# Design review: a minibinder against a clostridial DUF3848 protein

A glutamate marks this site on the DUF3848 domain-containing protein from Clostridia, standing where a hydrophobic patch gives way to a polar, acidic stretch of helix. Every structure and every effect on binding described here was computed, not measured.

Target sequence: MRQKIQEELKQEVIKKIYQEFKDYRRNLRNESSSNLIAEAYKIETFSSLYEVLMEKSTQLSDVALLNLLNMGTGILEGLYEKWLGVKDSSYVELENYVEHELDELEGYGLSEVI

Starting minibinder, 83 residues: SEVYRNFIQPLLDGIEQLRREQGVTNDNMTPEQRGLVKLAERLSREHRREQLLERGIRARVRATIDISPTGVTLTVRVVEILN

The two are predicted to dock like this:
């Protein structure tokens, strides 16, 4: 029963991330060459965040999954906005950043309960 | 193809401009410039994978952009056939 509920949460999270990425890509469809270059960093970062999140979402706890579902802005957009604030991002691997943020979501769930 | 002309080539042109105007190489890129290069590499991998899939070949592909003081080179290689 609990395993079935967790699987349903995983599928909802995957769907939410997938839909956010799909909508982002759709909105880029009519970009000119100059806009593509100006947005290239964000496009690449979104694409990388999407890939890492989809890979790691299969291993998330119920607490982390619920926190991802309850994000109001959007999972990719929120992670991207916070990524822009990471000091010296040239030396930080995006995969390690995502792992850290997912670990923080585990803590958020505990804090809110307390 | 249309993907190459409309997306990959303009990104490569932008990278060449950075090389010529700012002296960008693989060793001195800002995160934003690295993002531009990584996007061009990603689209090149996706394009090659799509071409191969049309022939029934599933493959892992690597794309590398070399930026030196003398020029920009894109290399796209099949690393592994996955069929």
């Amino acid at each position: 029963m609990r395993q079935k509920i967790q699987e349903e949460l995983k599928q909802e999270v995957i769907k939410k991330i997938y839909q956010e990425f799909k909508d982002y890509r759709r909105n880029l469809r009519n970009e000119s060459s100059s806009n593509l270059i100006a947005e290239a960093y964000k496009i690449e970062t979104f694409s990388s965040l999407y890939e890492v999140l989809m890979e790691k979402s299969t291993q998330l706890s119920d607490v982390a999954l619920l926190n991802l579902l309850n994000m109001g802005t959007g999972i990719l957009e929120g992670l991207y906005e916070k990524w822009l604030g990471v000091k010296d991002s040239s030396y930080v691997e995006l995969e390690n950043y995502v792992e850290h943020e997912l670990d923080e979501l585990e803590g958020y769930g505990l804090s809110e309960v307390i | 193809s249309e993907v190459y002309r409309n997306f990959i080539q303009p990104l490569l042109d932008g990278i060449e401009q950075l090389r010529r105007e700012q002296g960008v190489t693989n060793d001195n890129m800002t995160p934003e410039q690295r993002g531009l290069v990584k996007l061009a590499e990603r689209l090149s991998r996706e394009h090659r994978r799509e071409q191969l899939l049309e022939r029934g070949i599933r493959a892992r592909v690597r794309a590398t952009i070399d930026i030196s003081p003398t020029g920009v080179t894109l290399t796209v290689r099949v690393v592994e056939i996955l069929n």

From binder helix 1, F7 lay against target L36, P10 against S33, and L11 against L36 and I37. From helix 2, the binder's own L36 met target I37 and A40, while L39 met A40 and I43. Binder K38 and R42 both reached the glutamate, target E44.

Each step edited the working design, meaning the best so far, and was compared with it. Edits were discarded unless described as kept.

## The margins of the interface

The predicted binding verdict on E2D was that it worsened. Binder E2, early in helix 1, had no consistent contact with the target, and the aspartate variant could not be placed with confidence. The edit shortened the side chain without changing its charge, and the contacts did not explain the loss.

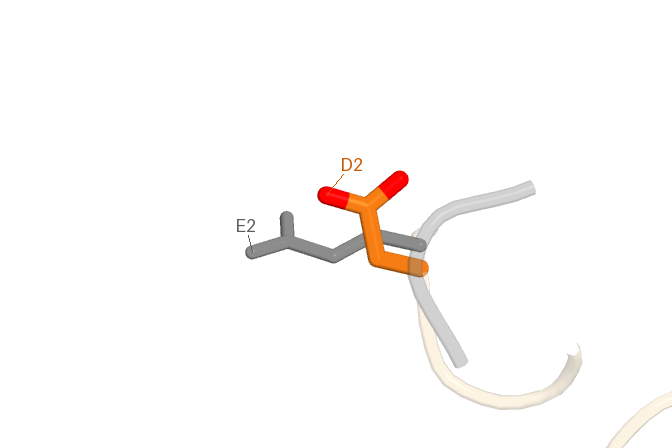
E2D overlaid on the earlier pose, with the old side chain gray and the new one orange; target residues, blue in close-ups, are too distant to appear. In every panel, a dashed line is a polar contact in that particular model; the text follows the consensus of the predictions, so the two can differ.

The L43W mutation severely compromised predicted affinity. In the starting design, L43 on helix 2 made no lasting target contact, and the variant yielded no reliable complex. Tryptophan added considerable bulk, but nothing showed where that bulk went in this background.

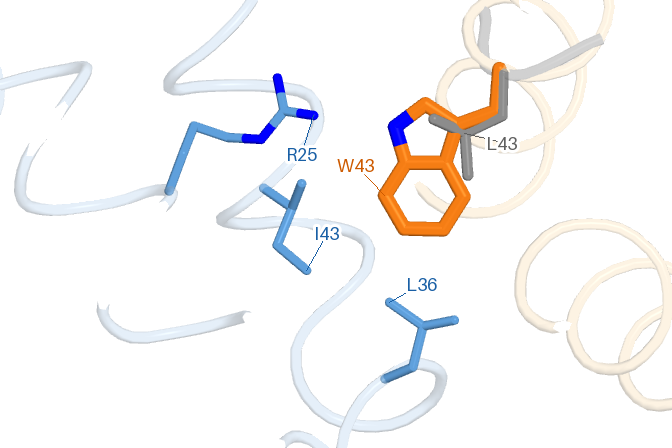
L43W overlaid on the earlier pose, with target R25, L36 and I43.

Next came L18M, and computed affinity fell sharply. This helix 1 leucine did not steadily engage the target, and with methionine the binder's placement was uncertain. A more flexible side chain may have disturbed the binder's own packing.

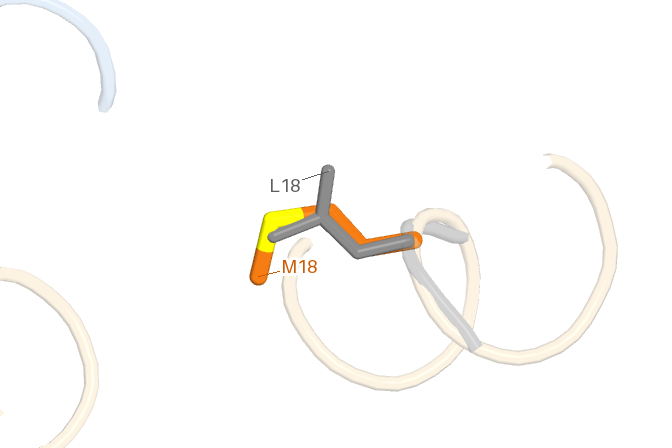
L18M on the earlier pose, with no target residue near enough to draw.

## Opposite target E44 and Y41

Judged against the working design, the K38R variant's modelled hold was looser. Binder K38 had rested against target E44, whereas the arginine variant had no dependable binding geometry. Both side chains are positive, which suggested that charge alone was insufficient and that the broad guanidinium group fitted less well.

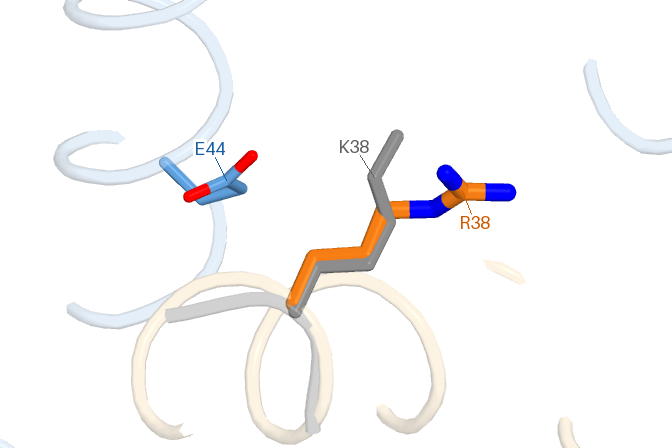
K38R on the earlier pose, with target E44.

For K38N, the computed verdict was much worse binding. Asparagine gave up both the length that had lain along target E44 and the charge that complemented it, and no convincing complex emerged. Together with the milder loss for arginine, this pointed to a preference for a long, positive side chain.

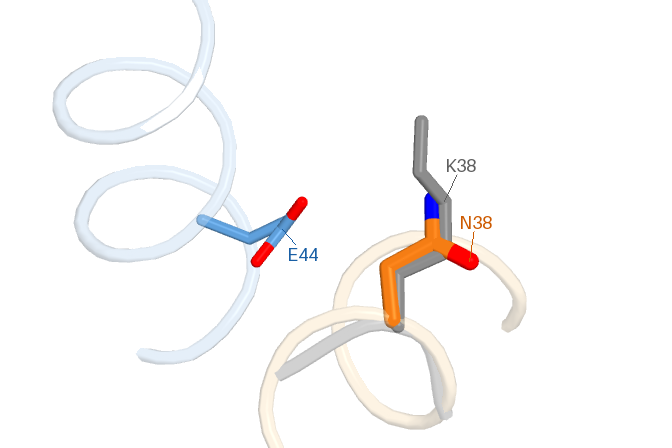
K38N superimposed on the earlier pose, beside target E44.

The E32R mutation greatly reduced expected affinity. Binder E32, on helix 2, had only grazed target Y41, and reversing its charge left the binding mode unresolved. Acidic residues often stabilize the start of a helix, so the cost may have arisen within the binder.

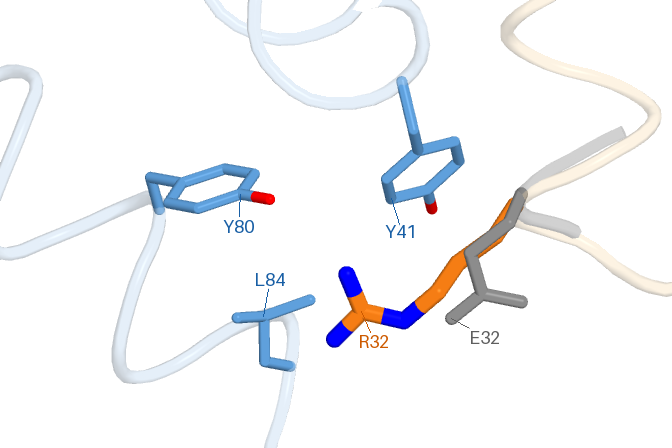
E32R with target Y41, Y80 and L84.

## In and around the hydrophobic patch

With F7L, predicted affinity worsened. The phenylalanine on helix 1 had leaned on target L36, and the leucine variant could not be positioned reliably. Simply keeping this position hydrophobic appeared not to be enough.

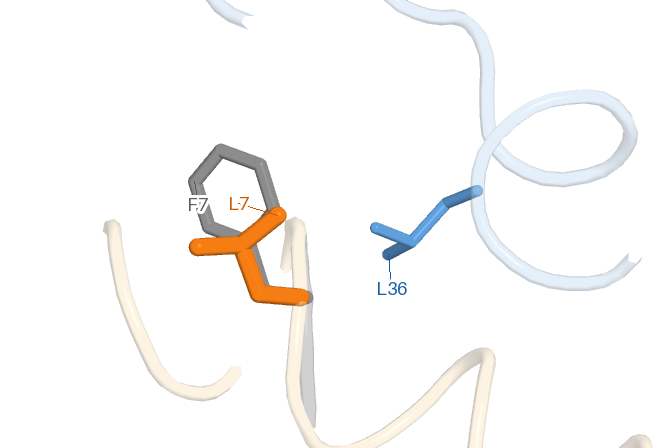
F7L on the earlier pose, with target L36.

Compared with the working design, the binder's L36F variant had a far looser predicted hold. The helix 2 leucine had nestled against target I37 and A40, but phenylalanine gave no trustworthy arrangement. A rigid ring was plausibly too large or the wrong shape for that spot.

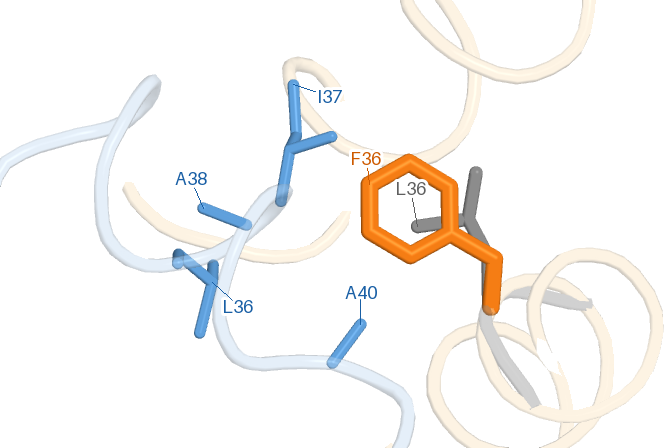
Binder L36F on the earlier pose, with target L36, I37, A38 and A40.

The verdict on E32T was a large decline in modelled binding. The glutamate's light touch on target Y41 gave way to an uncertain complex. Threonine and arginine both removed the negative charge, which may have mattered more than that marginal contact.

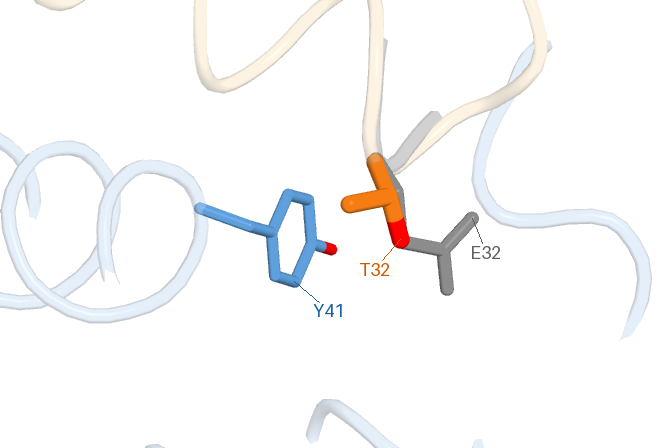
E32T overlaid on the earlier pose, with target Y41.

The binder's L36E mutation badly compromised computed affinity. It put a carboxylate where leucine had covered target I37 and A40, and the resulting pose was doubtful. Burying a charge against nonpolar groups is costly. With phenylalanine also disfavored, the position seemed to need both leucine's shape and its hydrophobicity.

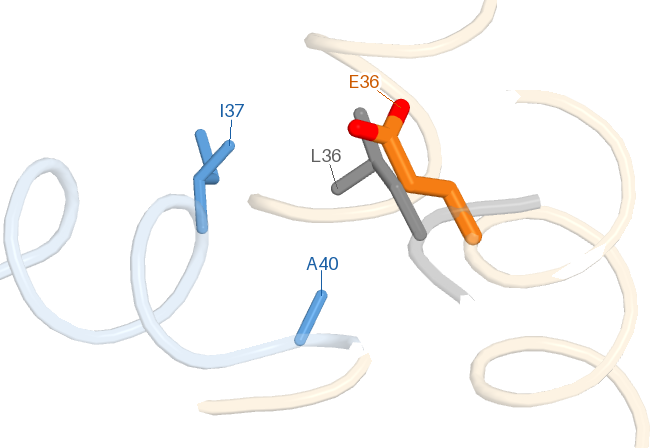
Binder L36E with target I37 and A40.

The next step was N6I, and expected affinity dropped. Binder N6, on helix 1, had just brushed target S33, and the isoleucine variant found no well-defined placement. A polar residue may suit this rim better, though so faint a contact explained little.

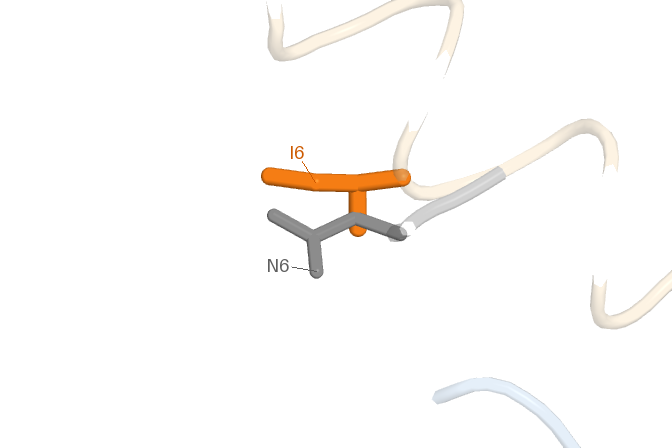
N6I on the earlier pose, with no target residue close enough to show.

Against the working design, the F7V variant's computed hold was much looser. Phenylalanine had reached target L36, while valine produced no credible complex. Valine is short and branches next to the backbone, which helices tolerate poorly, and either feature could explain why it fared worse than leucine.

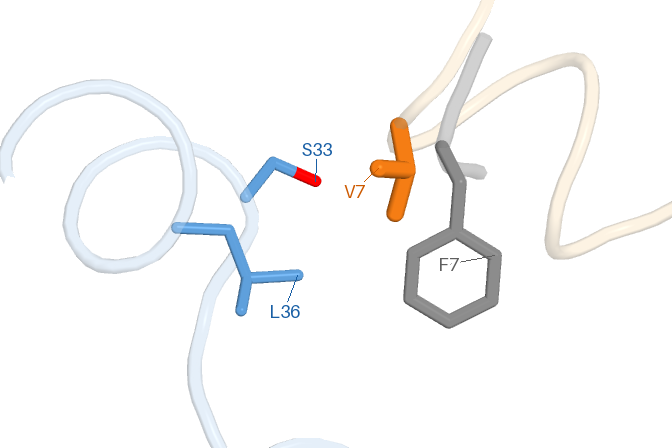
F7V with target S33 and L36.

For F7Q, the predicted verdict was greatly improved binding, and the edit was kept in the working design. Glutamine lay against target L36 just as phenylalanine had, so the contacts alone did not explain the gain. One reading was that this position was partly exposed: glutamine could offer its methylenes to the target and its amide to water, as phenylalanine, leucine and valine could not.

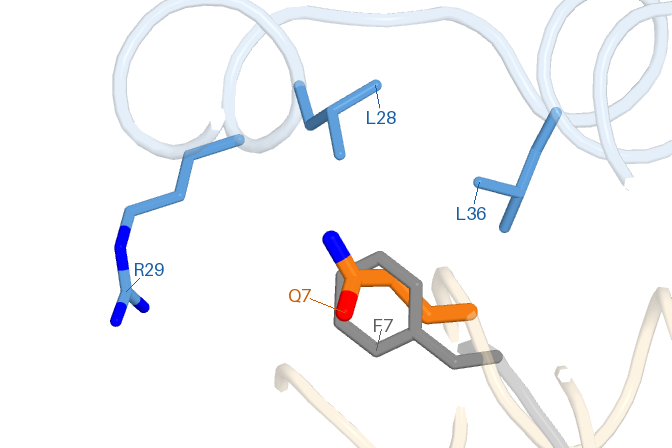
F7Q with target L28, R29 and L36.

The E50Q mutation, made on top of F7Q, cut predicted affinity steeply. Neither glutamate nor glutamine at this helix 2 position held a steady target contact. The lost charge may have acted at longer range or supported the arginine-rich helix around it, but no direct contact accounted for the result.

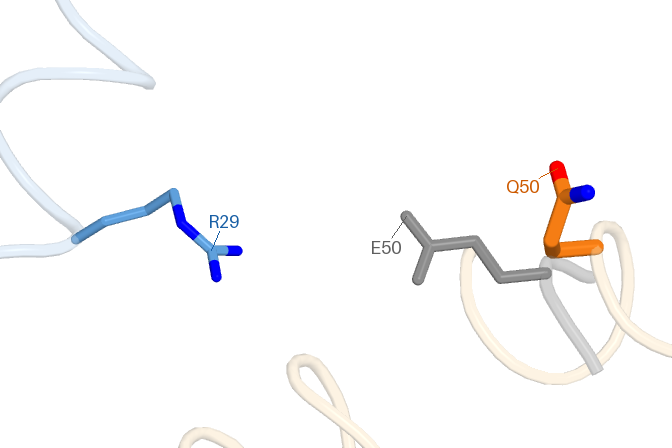
E50Q with target R29.

L11H followed, and modelled affinity was far lower. Binder L11, on helix 1, had spanned target L36 and I37, and with histidine the binder's location became unclear. A polar imidazole ring was probably a poor partner for those aliphatic side chains.

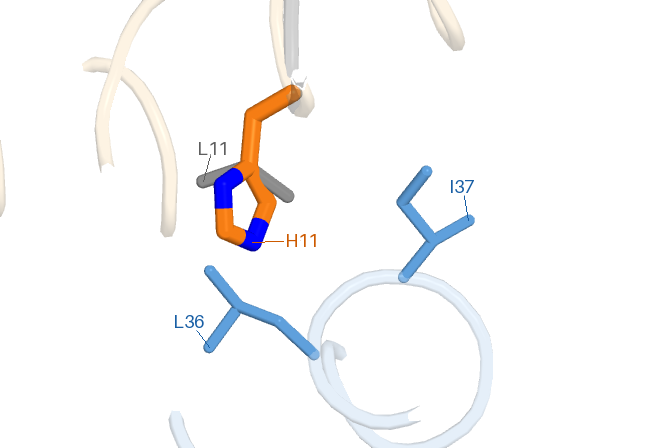
L11H on the earlier pose, with target L36 and I37.

## The middle of helix 2

Judged against the working design, the R42K variant's predicted hold was far looser. Binder R42 had formed salt bridges with target E44 and E51, pressed against S47 and hydrogen-bonded to S48. The lysine variant gave no reliable pose. Its single ammonium group kept the charge but probably could not serve the network that arginine's guanidinium had spanned.

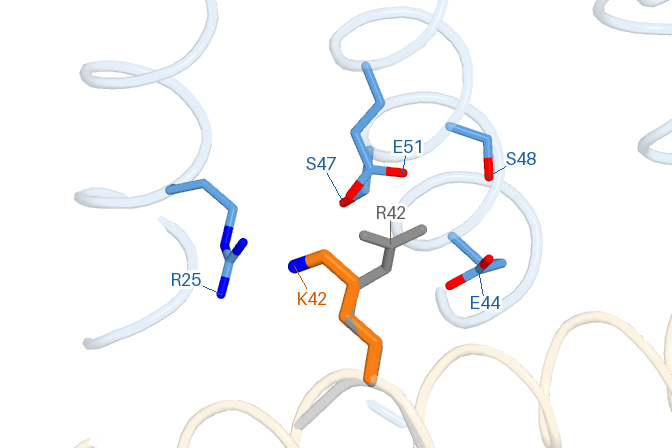
R42K on the earlier pose, with target R25, E44, S47, S48 and E51.

The verdict on L43W, now in the F7Q background, was improved predicted binding, and the edit was kept. In this working design, binder L43 had skimmed target R25 and L36. Tryptophan instead settled against target I43, plausibly extending the hydrophobic interface, while binder Q7 lost its contact with target L36.

The same edit had been strongly disfavored in the starting design. Only position 7 differed between the backgrounds, so the value of tryptophan depended on that residue. Perhaps F7 and W43 crowded each other, whereas flexible glutamine could give way.

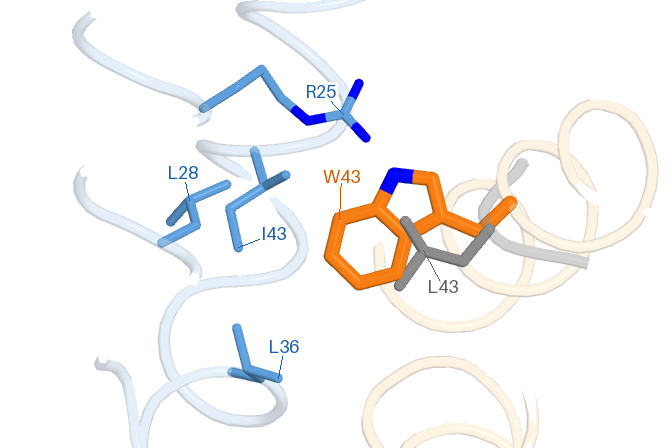
Binder L43W with target R25, L28, L36 and I43.

The E46K mutation heavily compromised expected affinity. In the working design, binder E46 formed a salt bridge with target R25, and after the edit no complex could be modelled with confidence. Lysine removed the acidic partner and would probably have repelled the arginine.

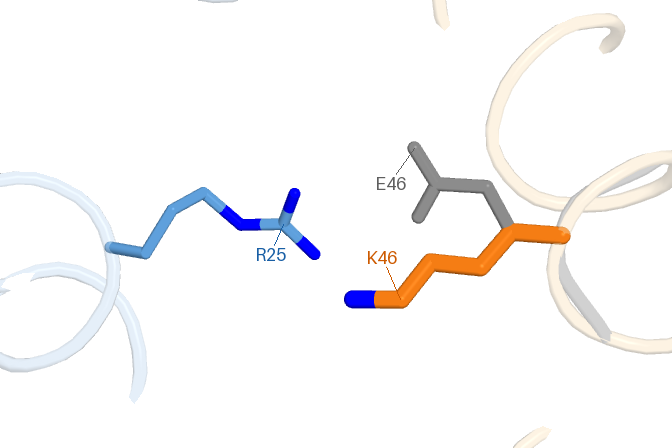
E46K overlaid on the earlier pose, with target R25.

## The whole interface

The best design overall was F7Q+L43W. Its predicted binding was far better than that of the start, and its interface was modelled with confidence.

Final sequence: SEVYRNQIQPLLDGIEQLRREQGVTNDNMTPEQRGLVKLAERWSREHRREQLLERGIRARVRATIDISPTGVTLTVRVVEILN

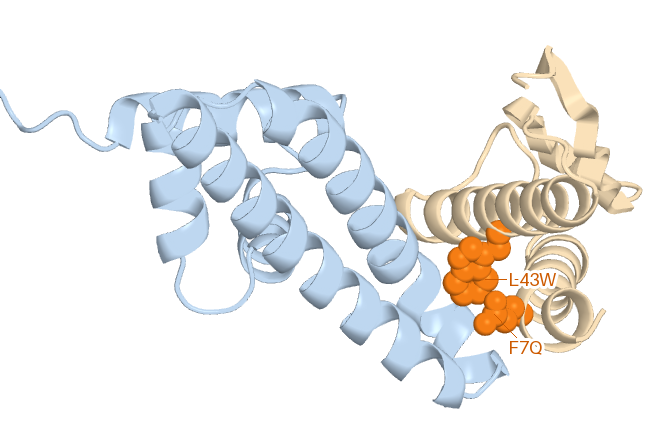
The final complex, with the target pale blue, the binder pale orange and the F7Q+L43W side chains as orange spheres.

The predictions favored nonpolar cover for target L36, I37, A40 and I43, supplied by binder leucines 11, 36 and 39 and by W43, with P10 against target S33. Tryptophan at 43 helped when position 7 was glutamine and hurt when it was phenylalanine, so those positions were best treated as a pair. Binder P10 and L39 were never edited, and their roles rested on contacts alone.

Around that patch, the predictions favored specific charged partners: arginine at binder 42 for target E44, S48 and E51, lysine at 38 alongside E44, and glutamate at 46 opposite R25. They disfavored exchanging lysine and arginine at 38 or 42, shortening 38, and reversing the charge at 46. They also went against histidine at binder 11, phenylalanine or glutamate at 36, and leucine or valine at 7. Finally, little or no target contact did not make a position free to change, since every edit tried at binder E2, N6, L18, E32 and E50 lowered predicted affinity.